A tyrosine on one of the target's helices sits in the middle of the site, where the CDR2 and CDR3 loops of a nanobody meet it. The target is an HNH domain-containing protein from Hahella, possibly just one domain of it. All structures and binding verdicts here are computed, not measured.

The target's sequence: MLDSERNYPRDIDGCQLCRRDVPSLTRHHLIPKTLHGKKNIRRQYDRDYLNKAIVWVCRPCHSFIHGLKSESELATYYNSLESLRALPEVQEFAQWLGSKPAGFSPKKKLRKKGG

The starting nanobody: QVQLQESGGGTVQPGGSLKLSCSAAPETTSLIAMMGWFRQAPGQEREFVAGIVLSIDYTYYADSVKGRFTISRDNAMNAVYLQMNSVKAEDTAVYYCAAAGNVRPLSSESGFDYWGQGTQVTVSS

Folding the sequences together gives this model.
């Protein structure tokens, strides 16, 4: 068992956007953590949900979605793995990145307008 | 759009158990972030019963059913279930499956975009 080589749970099979099998993933809070203190967020979501609503993504994918959408937009419109995956720009980036080796790091984060 | 298909409704004695199922077509899986169950008794408003945020398996319940009902999902299928245990007369209602593309206010019917046709549960002594 190589669990000690990975920093994410056993039931996560790699980046949840690009699907690459990488040893290190970051935690993306579906409601971005910087917003957890906001009054409107605390009224809509209990603290247990805010803390547990996490998806695991590689650094390039994490940087891409934050470059594509503001934290407010992420919290309001793209607050699920499914809604992130449905974005055409994310699909295109994730498909492209998914063809790359695990250690590959894009030189710049391309952002494309969806159709 | 998203089509939800409920099954498992029927008649059950007080204190008994019943399991409801709801499925969505496989091609719509990417459009669904959460699913839930609501119910409506005659002359009453439709009320929240239970919900699940699918990608993280986060479950939550109305106070009236906590400890008696369990929402779950099938890892291999696009289905969610409502296990109803220790049922009471007040559980008699039409049960509706609901789904949403984003997570919104967790217990409001306005937080759900898609609805099934409903399945009758009758608790009868």
């Amino acid at each position: 068992m190589l669990d000690s080589e990975r920093n994410y749970p056993r039931d996560i099979d790699g980046c949840q956007l690009c699907r690459r099998d990488v040893p290190s993933l970051t935690r993306h809070h579906l409601i971005p953590k910087t917003l957890h203190g906001k009054k409107n967020i605390r009224r809509q979501y209990d603290r247990d949900y805010l803390n547990k609503a996490i998806v695991w993504v590689c650094r390039p994918c994490h940087s891409f979605i934050h470059g594509l959408k503001s934290e407010s937009e992420l919290a309001t419109y793209y607050n699920s793995l499914e809604s992130l995956r449905a974005l055409p720009e994310v699909q295109e980036f994730a498909q492209w990145l998914g063809s790359k080796p695990a250690g590959f790091s894009p030189k710049k984060k391309l952002r494309k307008k969806g159709g | 759009q998203v089509q939800l298909q409920e099954s498992g409704g029927g008649t059950v004695q007080p204190g008994g158990s019943l399991k409801l199922s709801c499925s969505a077509a496989p091609e719509t899986t990417s459009l669904i972030a959460m699913m839930g169950w609501f119910r409506q008794a005659p002359g009453q408003e439709r009320e929240f019963v239970a919900g699940i945020v699918l990608s993280i398996d986060y479950t939550y319940y109305a106070d009236s059913v906590k400890g008696r009902f369990t929402i779950s999902r099938d890892n291999a299928m696009n289905a969610v279930y409502l296990q109803m245990n220790s049922v009471k007369a007040e559980d008699t209602a039409v049960y509706y499956c609901a789904a949403a593309g984003n997570v919104r206010p967790l217990s409001s019917e306005s937080g759900f975009d898609y609805w099934g046709q409903g399945t009758q549960v009758t608790v009868s002594s």

That tyrosine is the target's Tyr49. Residues are numbered sequentially along each chain, not by an antibody scheme. Every swap is in the binder, and each mutant is compared with the baseline, the best design up to that point.

Q: Does Asn102Val + Glu109Pro help or hurt?

A: It is predicted to help, and both swaps enter the baseline. In CDR3, Asn102 hydrogen-bonds to the backbone of the target's Tyr77, whereas valine packs against that residue. Position 109 has no lasting contact either way. A nonpolar partner may suit the tyrosine, or proline may stiffen the loop, but the pair cannot separate these effects.

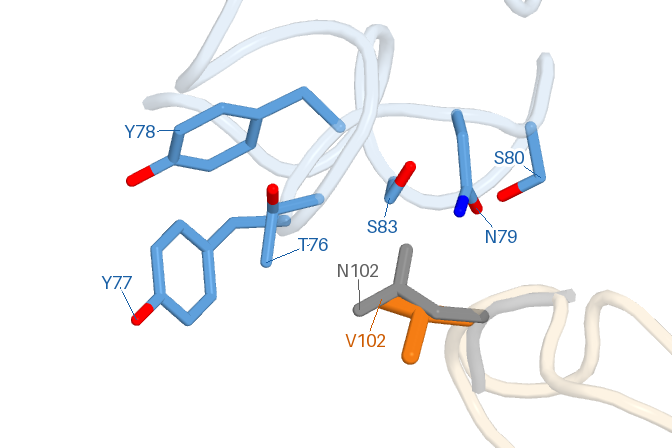
Asn102Val near the target's Tyr77, with the old side chain gray, the new one orange and target residues blue. The close-ups each come from a single predicted structure, whose polar contacts are dashed; only those that persist from model to model count as bonds in the text.

Q: Is the Ile56Val mutant worth pursuing?

A: Yes, it is predicted to bind better and becomes the baseline. Both side chains at this CDR2 position rest on the target's Ala53, but the binder's Ser55 now gains hydrogen bonds to the target's Glu82 and Leu81 backbone. Trimming a methyl group plausibly lets the loop settle more comfortably.

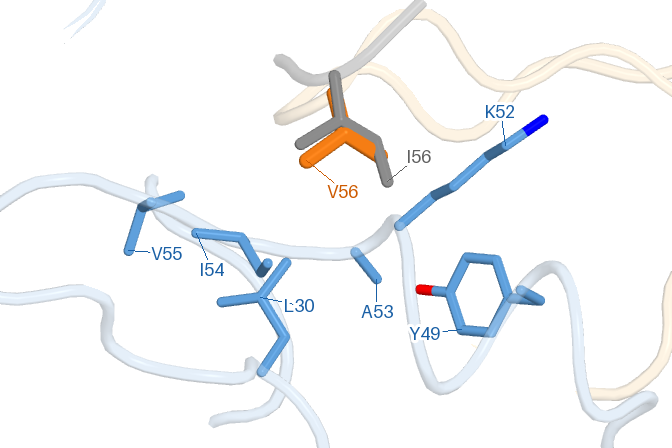
Ile56Val beside the target's Tyr49, Lys52 and Ala53.

Q: Does Val103Phe + Pro105Tyr bring about stronger binding than the baseline's?

A: No, predicted binding weakens sharply, and the mutant has no reliable placement on the target. Baseline Val103 packs against the target's Tyr49 and Asn79 while its backbone hydrogen-bonds to Tyr45 and Asn79. The binder's Pro105 rests on the target's Gln44. Either new ring could crowd this stretch of CDR3.

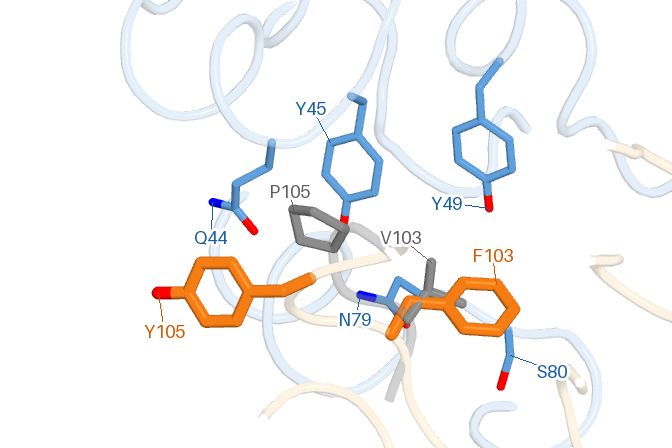
Val103Phe + Pro105Tyr with the target's Gln44, Tyr45, Tyr49 and Asn79.

Q: Suppose Val56Asn + Pro105Ser were introduced. What would happen to binding?

A: It would be expected to weaken greatly, and the modelled arrangement becomes uncertain. Asparagine puts a polar amide where valine meets the methyl group of the target's Ala53, a plausible mismatch. Serine also replaces the ring touching the target's Gln44, so blame remains shared.

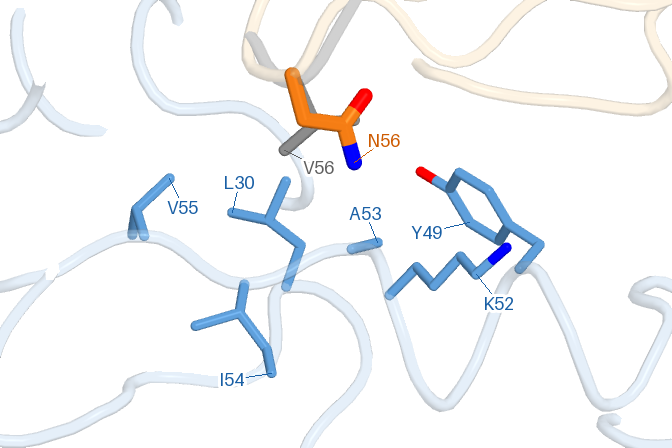
Val56Asn, laid onto the earlier design's pose, near the target's Lys52 and Ala53.

Q: How does Tyr58Phe + Pro105Ala stack up against the baseline?

A: Far behind in predicted binding, with no trustworthy pose. In CDR2, Tyr58 hydrogen-bonds to the target's Asp48 and packs against Asp48, Tyr49 and Lys52. Phenylalanine keeps the ring but lacks a hydroxyl to offer the acid. That may matter, though alanine at 105 could contribute too.

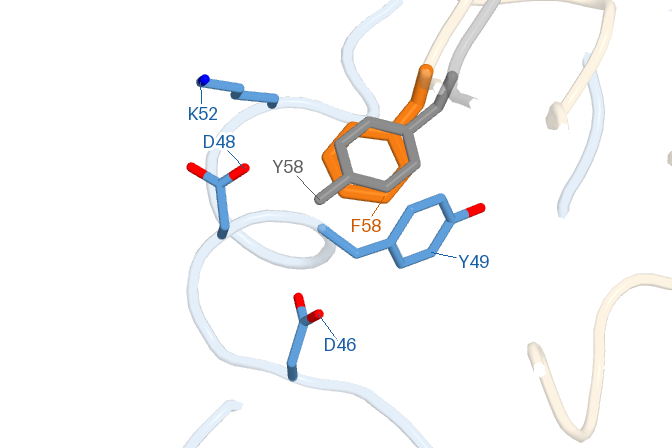
Tyr58Phe among the target's Asp46, Asp48, Tyr49 and Lys52.

Q: Should I prioritize Tyr60Leu + Val103Ala when choosing binders to make?

A: No, predicted binding falls steeply and no dependable complex emerges. Alanine has less surface than valine to lay against the target's Tyr49. The binder's Tyr60, in CDR2, has no regular target contact, making position 103 the likelier but unproven cause.

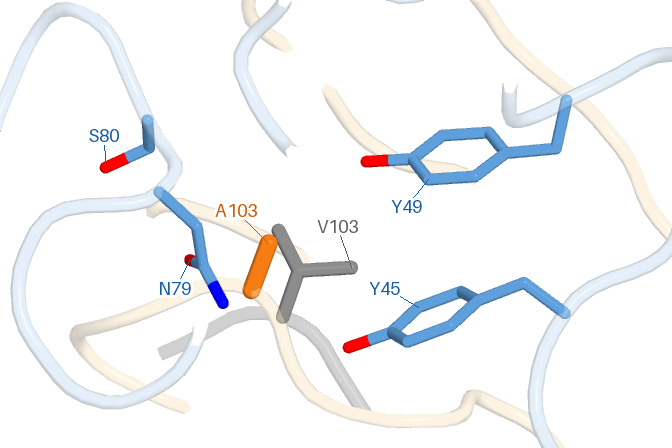
Val103Ala near the target's Tyr45, Tyr49 and Asn79.

Q: Does Tyr60Trp help or hurt?

A: Neither, by prediction, so the baseline stands. Like tyrosine, tryptophan makes no persistent contact here. Nearby, the binder's Tyr58 gains a hydrogen bond to the target's Asp46 and loses its packing on Lys52, changes that may roughly cancel.

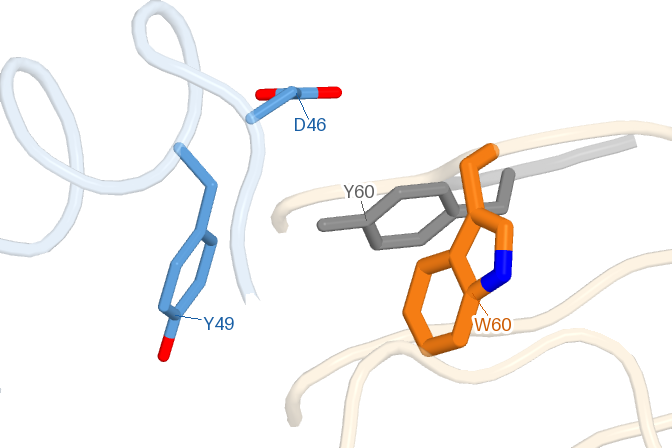
Tyr60Trp with the target's Asp46 and Tyr49.

Q: Is the Ala33Lys + Arg104Val mutant worth pursuing?

A: No, it is predicted to bind far worse, and its position is unresolved. Ala33 in CDR1 only grazes the target's Ser80 and Glu82, and Arg104 in CDR3 only brushes Tyr45. Such faint contacts do not explain the loss. Lysine may lack room, or valine may reshape CDR3.

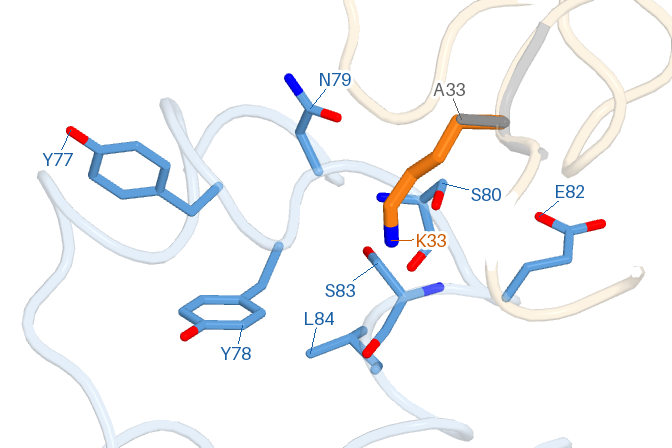
Ala33Lys, laid onto the earlier design's pose, near the target's Ser80 and Glu82.

Q: Does Pro105Thr bring about stronger binding than the baseline's?

A: No, predicted binding about matches it, and proline stays. Threonine hardly reaches the target's Gln44, but the binder's Arg104 backbone now hydrogen-bonds there, and its Val103 and Leu106 gain packing on the target's Tyr45. In exchange, the binder loses Ser55's bond to Glu82 and Val103's packing on Asn79. Proline itself appears dispensable.

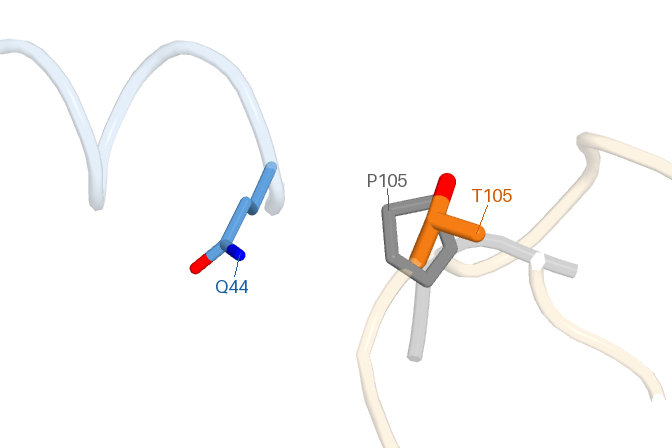
Pro105Thr beside the target's Gln44.

Q: Suppose Ser55Asn + Pro105Arg were introduced. What would happen to binding?

A: It would be expected to weaken considerably. Asn55 packs against the target's Leu81 and Glu82 but loses serine's hydrogen bonds to them, perhaps because its longer side chain misplaces the polar atoms. Arg105 scarcely meets the target's Gln44, and the binder's Val103 stops packing on Asn79. Either swap could be responsible.

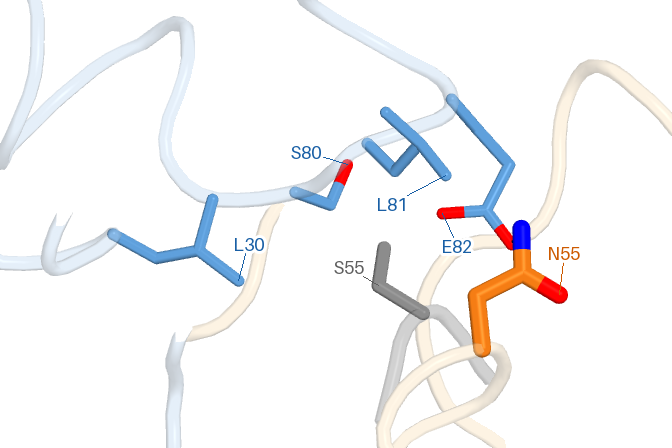
Ser55Asn with the target's Ser80, Leu81 and Glu82.

Q: How does Pro105Asn stack up against the baseline?

A: Ahead in predicted binding, so it is carried forward. Asparagine keeps the packing on the target's Gln44. The binder's Leu106 gains a backbone-to-backbone hydrogen bond with Gln44 and packing on Tyr45, and its Tyr58 bonds to the target's Asp46, although Val103 loses its packing on Asn79. Removing proline may free the backbone, but threonine does that without a net gain, so asparagine's own shape probably matters.

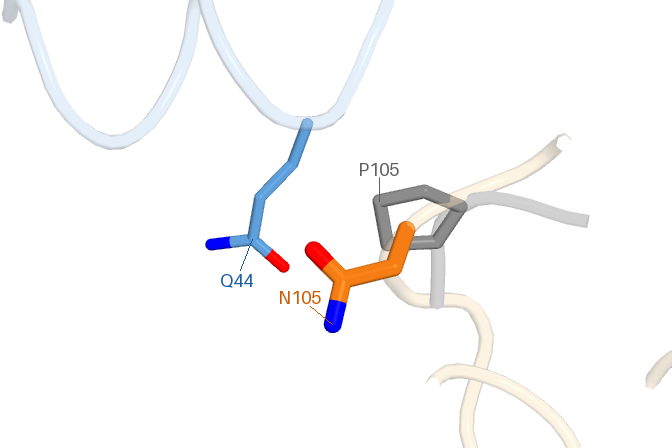
Pro105Asn beside the target's Gln44.

Q: Should I prioritize Leu54Asn + Val103Gly?

A: No, predicted binding drops a long way. Position 54 in CDR2 skims the target's Glu82 before and after. Gly103 preserves the backbone bonds to the target's Tyr45 and Asn79 but has no side chain for Tyr49. The binder's Ser55 loses its hydrogen bonds, as does Leu106, despite a new one from Gly101 to the target's Ser80. Valine may brace the wider interface, though this pair cannot prove it.

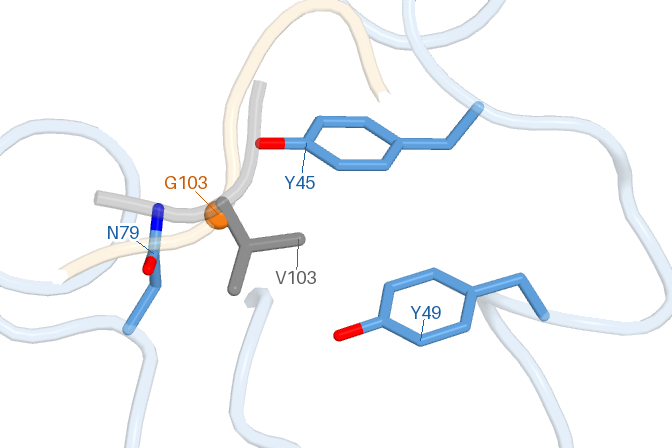
Val103Gly near the target's Tyr45, Tyr49 and Asn79.

Q: Does Gly101Phe + Ser107Gly help or hurt?

A: It helps in the prediction, and both CDR3 swaps are kept. Phe101 makes only a glancing contact with the target's Ser80, where glycine had no consistent one, and position 107 remains without a steady partner. The contacts do not explain the gain, which may reflect loop shape.

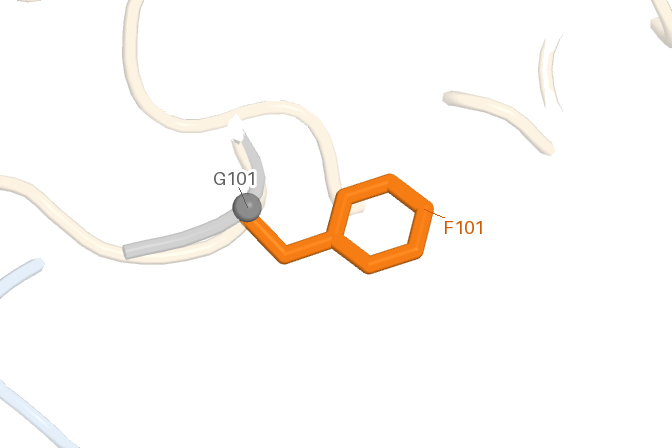
Gly101Phe, with no target residue close enough to be drawn.

Q: Is the Leu106Trp mutant worth pursuing?

A: No, it is predicted to bind worse. Leucine packs on the target's Tyr45 and Tyr49 and shares a backbone hydrogen bond with Gln44. Tryptophan lies against Asp46 and Tyr49 instead, without that bond. The binder's Asn105 also loses its hold on Gln44, and Val103 its packing on Tyr49, suggesting that the bulky ring displaces the loop.

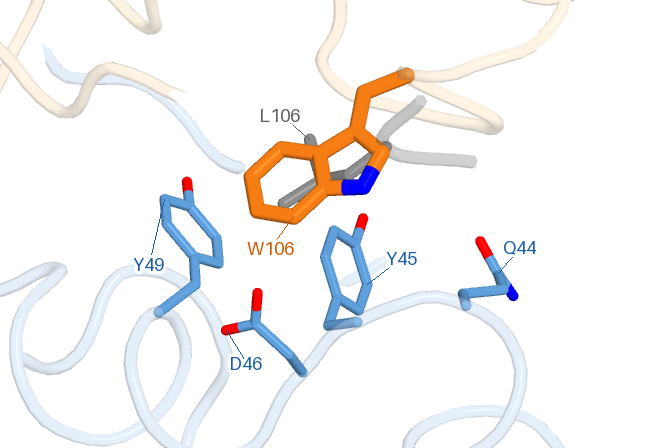
Leu106Trp among the target's Gln44, Tyr45, Asp46 and Tyr49.

Q: Does Ser55Asn + Leu106Ile bring about stronger binding than the baseline's?

A: No, predicted binding is much weaker. Isoleucine reproduces leucine's contacts, while Asn55 again gives up the hydrogen bonds to the target's Leu81 and Glu82. Both mutants carrying Asn55 fare poorly, which points toward that swap without isolating it.

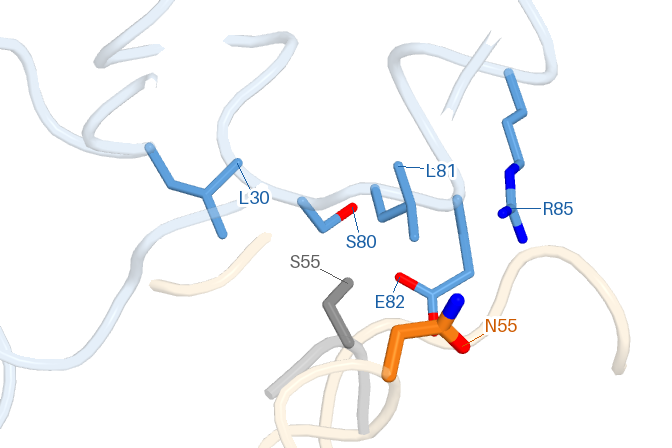
Ser55Asn near the target's Leu81, Glu82 and Arg85.

Q: Suppose Tyr58Trp + Leu106Phe were introduced. What would happen to binding?

A: A large drop is predicted. Trp58 still hydrogen-bonds to the target's Asp48 and touches Tyr49, but trades packing on Asp48 and Lys52 for Asp46. Phe106 keeps the target's Tyr45 and Tyr49 yet loses the backbone bond to Gln44. The binder's Ser55 and Asn105 lose packing too, as though the larger residues push the loops out of place.

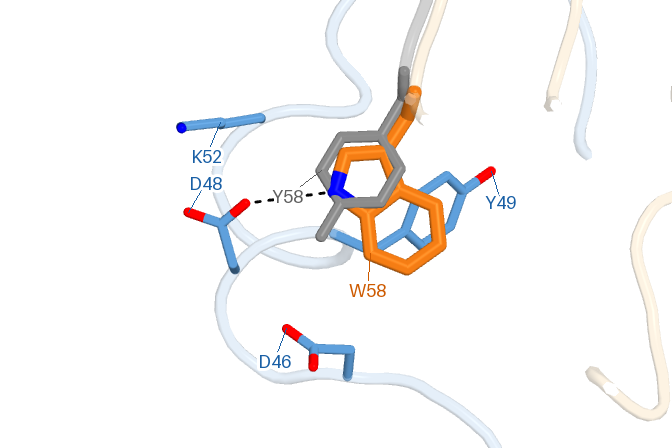
Tyr58Trp among the target's Asp46, Asp48, Tyr49 and Lys52.

Q: How does Tyr58Arg stack up against the baseline?

A: Far behind in predicted binding, with no convincing pose. Arginine might seem a natural partner for the target's Asp46 and Asp48, but Lys52 is nearby as well, and a flexible, charged chain is a poor copy of a ring packed against Tyr49. Alongside the phenylalanine and tryptophan mutants, this single swap suggests that tyrosine's shape and hydroxyl work together.

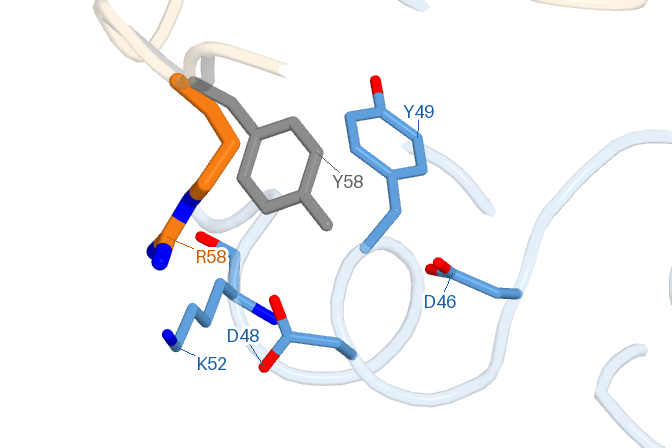
Tyr58Arg, laid onto the earlier design's pose, with the target's Asp46, Asp48, Tyr49 and Lys52.

The best design overall carries Ile56Val + Gly101Phe + Asn102Val + Pro105Asn + Ser107Gly + Glu109Pro. It is predicted to bind far better than the start, with a confidently modelled interface.

Its sequence: QVQLQESGGGTVQPGGSLKLSCSAAPETTSLIAMMGWFRQAPGQEREFVAGIVLSVDYTYYADSVKGRFTISRDNAMNAVYLQMNSVKAEDTAVYYCAAAFVVRNLGSPSGFDYWGQGTQVTVSS

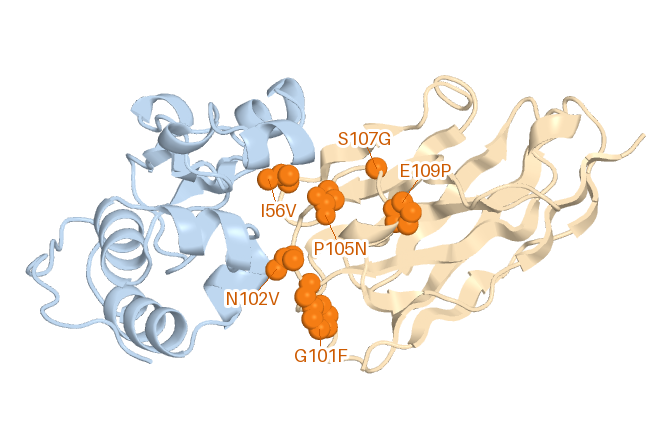
The whole final complex, with the target pale blue, the binder pale orange and side chains that differ from the start as orange spheres.

The predictions favor a binder that surrounds the target's Tyr49 with Val53, Tyr58, Val103 and Leu106. In CDR2, they favor tyrosine at 58 to pack and bond with the target's Asp48, a small hydroxyl at 55 for Leu81 and Glu82, and a compact nonpolar valine at 56 against Ala53. In CDR3, they favor valine at 102 on the target's Tyr77, valine at 103 with its backbone bonded to Tyr45 and Asn79, and asparagine at 105 and leucine at 106 to hold Gln44 and cover Tyr45.

They disfavor arginine at 58 and tryptophan at 106. On the weaker evidence of paired swaps, they also argue against other rings at 58, phenylalanine at 106, asparagine at 55 or 56, and making 103 larger or smaller. In these models, the target rewards modestly sized side chains that preserve the loops' hydrogen bonds more than added bulk or charge at the interface.